The target was a PCC domain-containing protein from Actinoplanes, possibly a single domain of it: MRVITVNRGEEVLETIQATVTATGTVAAAITLIGAVQHADVSVMRRDDAQTDLLRTYDQPFELSGTGEVVDGRVHVHVTLAGEGLIVAGHLHRAVVGDFFVRVYLTPVPDQPAGVSARPAPTRPGRRPSTGGITLPAEAPNTA

The starting design was a 90-residue minibinder: LSPEQRKVVEEFERRSRRNLEDYREGVGVNLRILARRLAKAGSGEEKLKAVRHFEATVDILTEVFQKNMRRIYARFVREMMEVIEEEAAQ

The site lay across the target's strands and a loop bearing Arg45, Asp47 and Asp48. On the strands, nonpolar Leu53, Leu54 and Val95 sat among charged Asp40, Asp52, Asp58 and Arg93. The binder met this surface with helices 1 and 2. Each variant was compared with its parent, the best design up to that point. All structures and binding outcomes here were computed, not measured.

In helix 1, p.Asn30Leu was predicted to be harmless, without displacing the parent. Leucine kept the asparagine's packing against target Thr56 but could not make its hydrogen bond, suggesting that the bond contributed little.

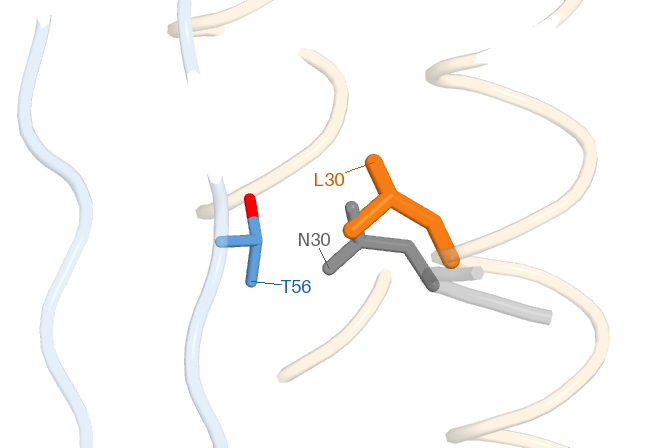
The p.Asn30Leu mutation beside target Thr56, with the old side chain in gray, the new one in orange and the target in blue. Here and below, any dashes link polar atoms that lie close in one sampled model; the text follows the consensus of the predictions, so the two can differ.

The helix 2 variant p.Gln66Ser + p.Asn68Arg + p.Arg71Thr was expected to hurt and was dropped. In the parent, binder Gln66 lay against target Ile133, while binder Asn68 and Arg71 hydrogen-bonded to the target backbone at Asp52 and Gln50, respectively. The variant could not be placed reliably. Backbone bonds depend on side-chain reach and may have been disrupted, but no single mutation could be blamed.

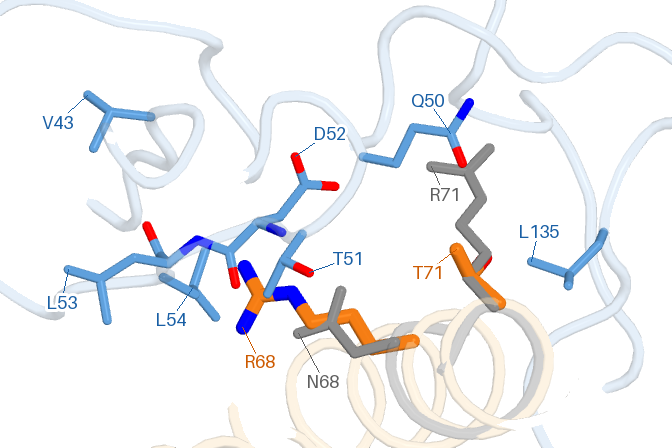
The p.Asn68Arg + p.Arg71Thr mutations overlaid on the parent's pose, near target Gln50, Thr51 and Asp52.

With p.Gln66Trp, the prediction stayed about level and the parent was retained. The pose shifted, and tryptophan found no lasting contact to replace the glutamine's packing against target Ile133, which therefore seemed dispensable.

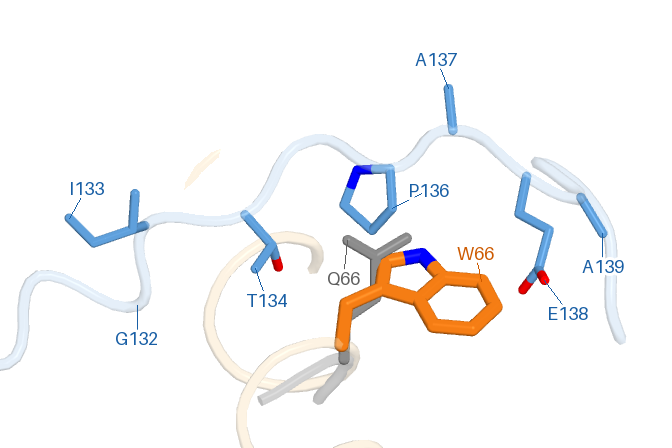
The p.Gln66Trp mutation near target Ile133, Thr134 and Pro136.

The calculation was indifferent to p.Val29Ser, which was not kept. The helix 1 valine had only grazed target Thr56, and serine had no consistent partner. A shifted pose added packing of binder Thr57 against target Thr56 and binder Asn68 against target Asp52, without net benefit.

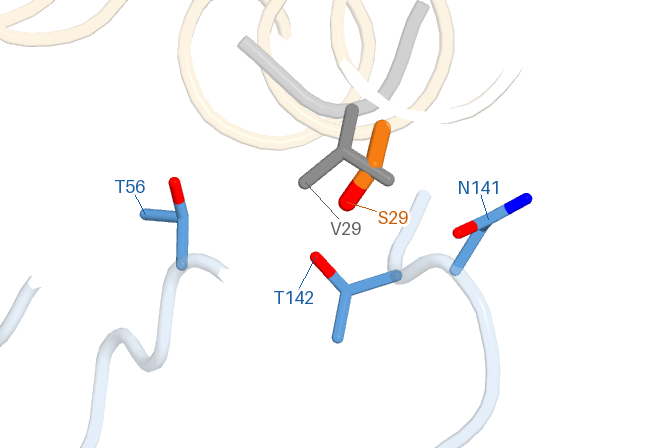
The p.Val29Ser mutation with target Thr56, Asn141 and Thr142.

In helix 2, p.Thr57Asp was predicted to strengthen binding greatly, and this variant became the parent. Threonine had hydrogen-bonded to target Asp40. Aspartate instead hydrogen-bonded to target His38 and formed a salt bridge with target Arg93, which apparently outweighed having its negative charge beside Asp40. As the pose adjusted, binder Arg37 also bonded to target His38, and binder Ile33 settled against target Thr56.

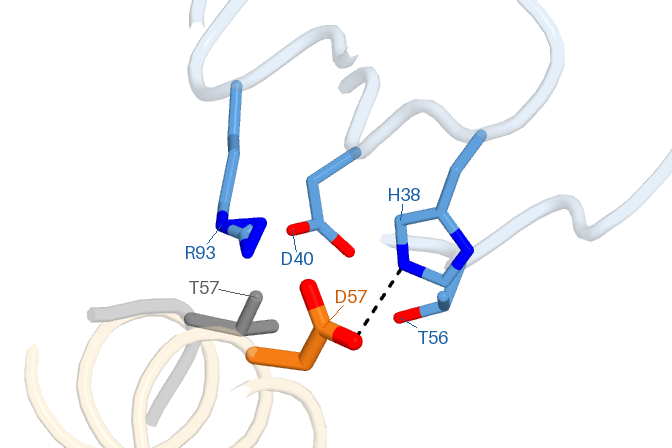
The p.Thr57Asp mutation among target His38, Asp40, Thr56 and Arg93.

The pair p.Arg18Glu + p.Arg78Tyr came out about even in the prediction and was set aside. In helix 1, Glu18 turned a like-charge approach to target Arg45 into a salt bridge, but sat near negative target Asp47, perhaps trading one repulsion for another. Binder position 78, in helix 2, had no stable contact in either form.

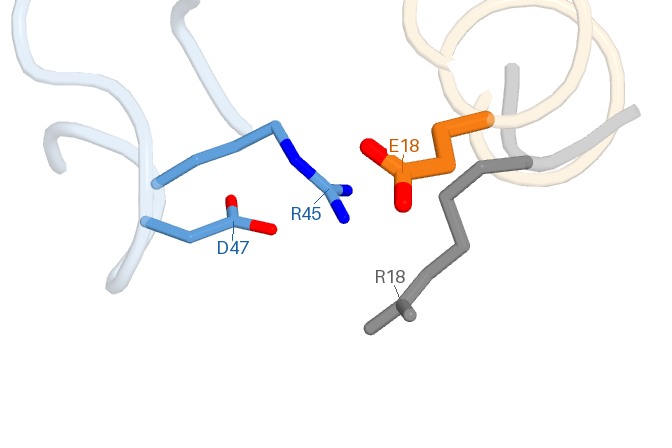
The p.Arg18Glu mutation with target Arg45 and Asp47.

The calculation favored p.Arg37Lys + p.His53Glu + p.Ala56Lys, and all three were carried forward. In helix 1, Lys37 preserved the salt bridge to target Asp58 but lost the hydrogen bond to target His38. In helix 2, Glu53 gave up the histidine's bond to target Arg93 and its packing against target Val95. Binder Lys56 rested against Arg93 as alanine had, now with a like charge. Although the shifted pose brought binder Asp57 against target Thr56, the contacts did not readily explain the gain.

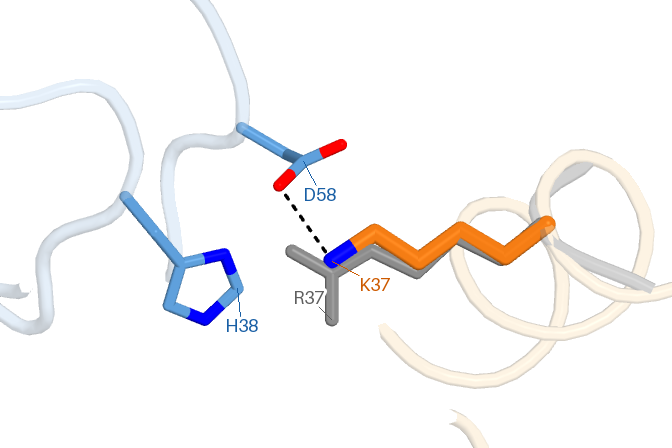
The p.Arg37Lys mutation near target His38 and Asp58, with the old binder overlaid on the new pose.

Neither help nor harm was expected from p.Arg18Glu + p.Arg70Gly, so the parent stood. Binder position 18 exchanged a salt bridge with target Asp47 for one with target Arg45, plausibly an even trade. In helix 2, Arg70 had lacked a regular partner, and glycine merely brushed target Pro124 in the altered pose.

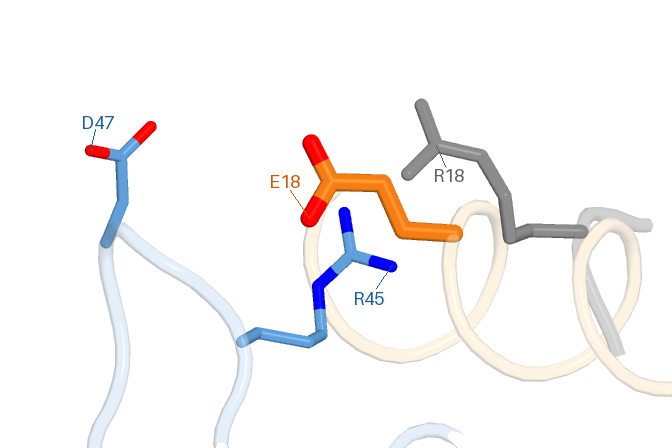
The p.Arg18Glu mutation beside target Arg45 and Asp47.

The conservative p.Arg78Lys was predicted to be neutral and was not adopted. The pose moved, but neither positive side chain engaged the target consistently.

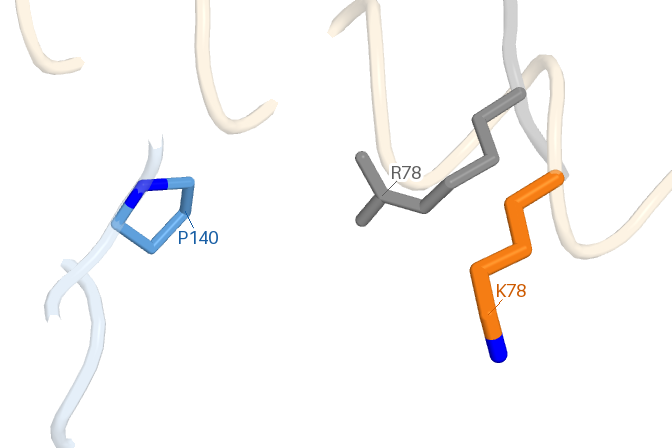
The p.Arg78Lys mutation with target Pro140.

The variant p.Arg15Lys + p.Glu53Trp came out ahead in the prediction and became the parent. In helix 1, Lys15 formed a salt bridge with target Asp48, which arginine had only skimmed. Binder Glu53 had hardly reached target Arg93, whereas tryptophan, in a shifted pose, lay against target His38 and Val95. A broad aromatic ring suits such neighbors, though either mutation could have supplied the gain.

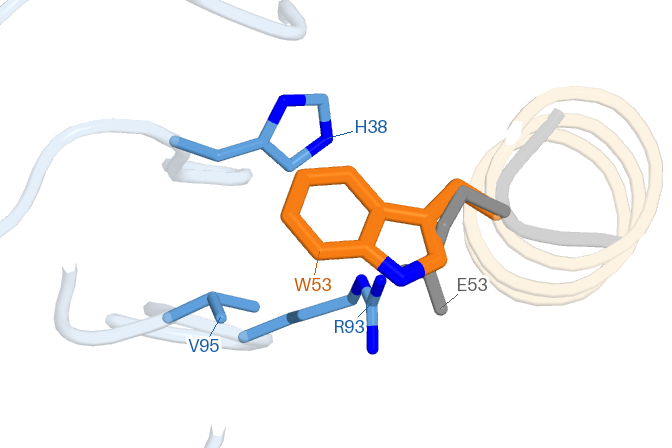
The p.Glu53Trp mutation among target His38, Arg93 and Val95.

Combining p.Lys15Arg + p.Ile60Leu was predicted to be harmless but no improvement, leaving the parent in place. Restoring binder Arg15 removed the salt bridge to target Asp48, hinting that Trp53 had mattered more in the preceding gain. In helix 2, Leu60 lost touch with target Leu54 but still met target Asp40, His92 and Arg93, so a similarly sized aliphatic residue seemed acceptable.

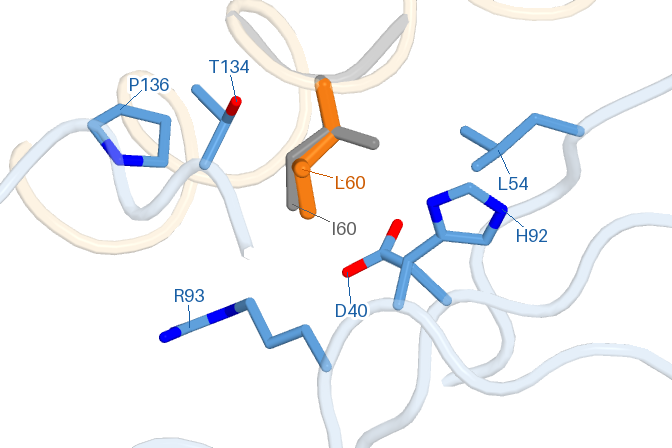
The p.Ile60Leu mutation near target Asp40, Leu54, His92 and Arg93, with the old binder overlaid on the new pose.

The calculation strongly disfavored p.Asp22Asn + p.Ile60Val + p.Val64Leu, which was discarded. In helix 1, Asn22 reduced a salt bridge with target Arg45 to a hydrogen bond. The smaller binder Val60 reached target His92 but no longer Asp40, Leu54 or Arg93, while binder Leu64, a turn along, added contact with His92. The lost charge pairing and thinner packing were both plausible causes.

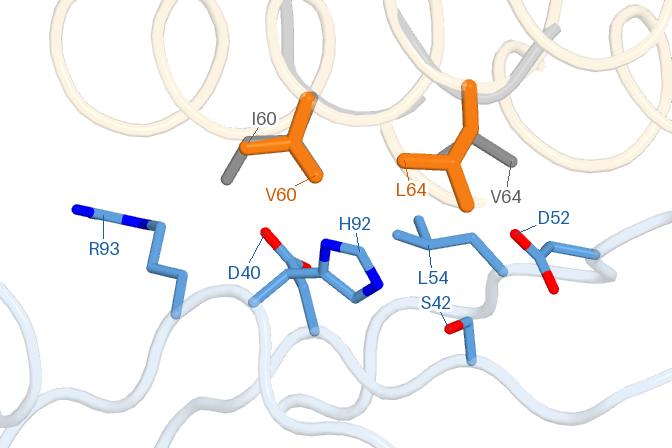
The p.Ile60Val + p.Val64Leu mutations with target Asp40, Asp52, Leu54, His92 and Arg93.

For p.Asp57Phe + p.Arg71Lys, binding was predicted to weaken sharply, and the parent was kept. No trustworthy pose emerged. Phenylalanine could not reproduce the polar bonds from binder Asp57 to target His38 and Arg93, making it the likelier cause. However, binder Arg71 had also bonded to the backbone of target Gln50 and paired with target Asp52, so its replacement may have contributed.

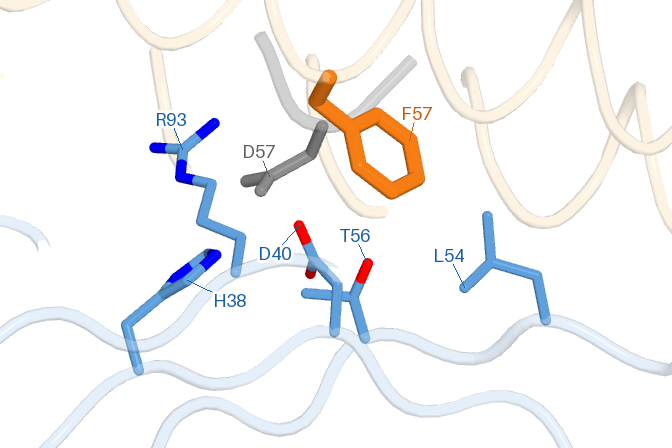
The p.Asp57Phe mutation among target His38, Asp40, Thr56 and Arg93.

Together, p.Asp22Ile + p.Ile33Lys were expected to hurt badly and were rejected. The binder's placement was too uncertain to show new contacts. Isoleucine removed the charge that had paired with target Arg45, while lysine put a flexible, charged chain where binder Ile33 had fitted against target Thr56 and Asp58. Either change might have unseated helix 1.

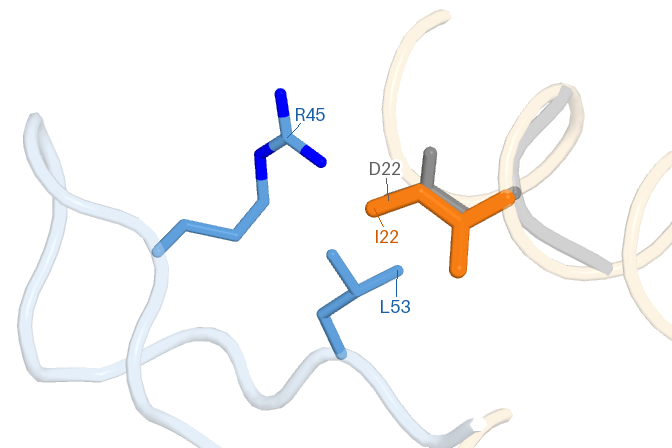
The p.Asp22Ile mutation overlaid on the parent's pose, beside target Arg45 and Leu53.

The variant p.Ile60Phe + p.Val64Ala + p.Lys67His came out far behind in the prediction and was dropped. Binder Phe60 lost contact with target Asp40 and reached target Arg123. Binder Ala64 surrendered most of valine's packing against target Asp52 and Leu54, and binder His67 made only glancing contacts. The pose shifted, adding a backbone hydrogen bond between binder Asp22 and target Arg55 but breaking the salt bridge between binder Arg71 and target Asp52. Redistributing bulk along helix 2 probably spoiled its fit.

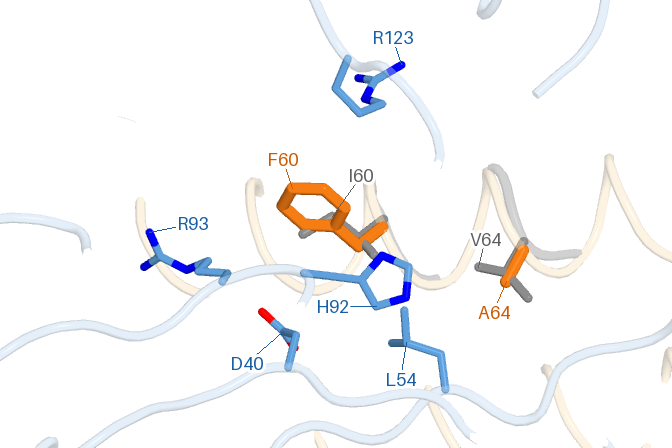
The p.Ile60Phe + p.Val64Ala mutations near target Leu54, His92, Arg93 and Arg123, with the old binder overlaid on the new pose.

Little change was predicted for p.Arg18Gln + p.Trp53Glu + p.Arg71Lys, and the parent remained. Binder Gln18 lost the salt bridge to target Asp47 but hydrogen-bonded to target Arg45. Binder Glu53 traded aromatic packing for a salt bridge with target Arg93. Binder Lys71 kept the backbone bond to target Gln50, though not the pairing with Asp52, and a pose shift brought binder Ile72 against target Thr51. Gains and losses may have cancelled.

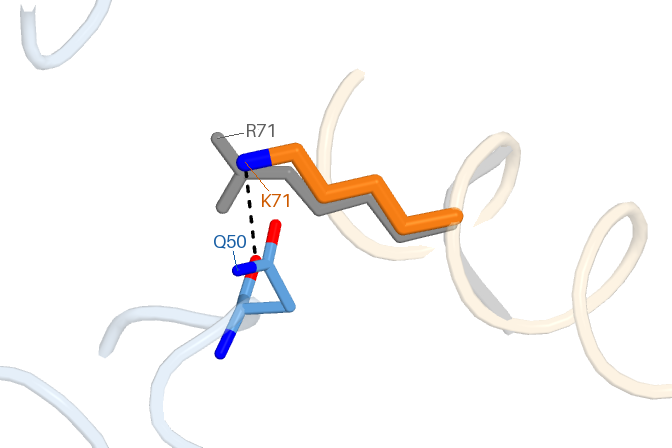
The p.Arg71Lys mutation beside target Gln50, with the old binder overlaid on the new pose.

The best design carried p.Arg15Lys + p.Arg37Lys + p.His53Trp + p.Ala56Lys + p.Thr57Asp. It came out far ahead of the start in the prediction, with a confidently modelled interface.

Its sequence was: LSPEQRKVVEEFERKSRRNLEDYREGVGVNLRILARKLAKAGSGEEKLKAVRWFEKDVDILTEVFQKNMRRIYARFVREMMEVIEEEAAQ

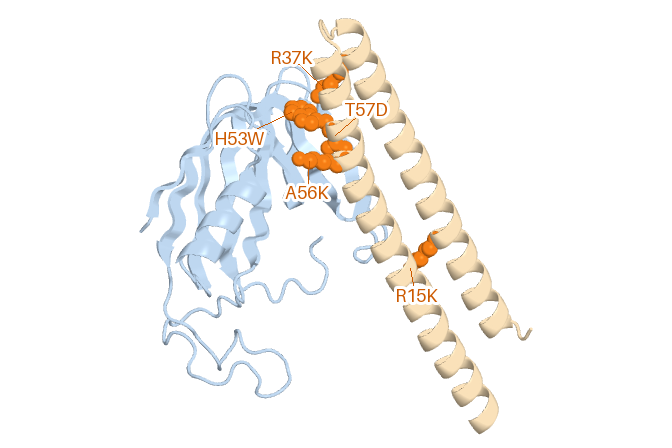
The whole final complex, with the target in pale blue, the binder in pale orange and side chains that differ from the start as orange spheres.

The predictions most clearly favored aspartate at binder position 57, linking target His38 and Arg93. Along the same helix, they favored medium aliphatic residues over the patch around target Leu54 and His92: isoleucine or leucine at binder position 60, and valine at 64. Tryptophan at binder position 53 appeared to suit target His38 and Val95, although glutamate was tolerated alongside other changes. The best design also retained binder Asn68 and Arg71 as donors to the target backbone, binder Asp22 opposite target Arg45, and binder Ile33 with positive residues at 36 and 37 around target Asp58.

Binder positions 15, 18, 29, 30, 66, 70 and 78 tolerated substitution. The calculation disfavored variants that removed the acid at binder position 22 or 57, resized the side chains at 60 and 64, or replaced both backbone-bonding residues. Those losses all came from combined mutations, so they marked changes to avoid without establishing the cost of each one.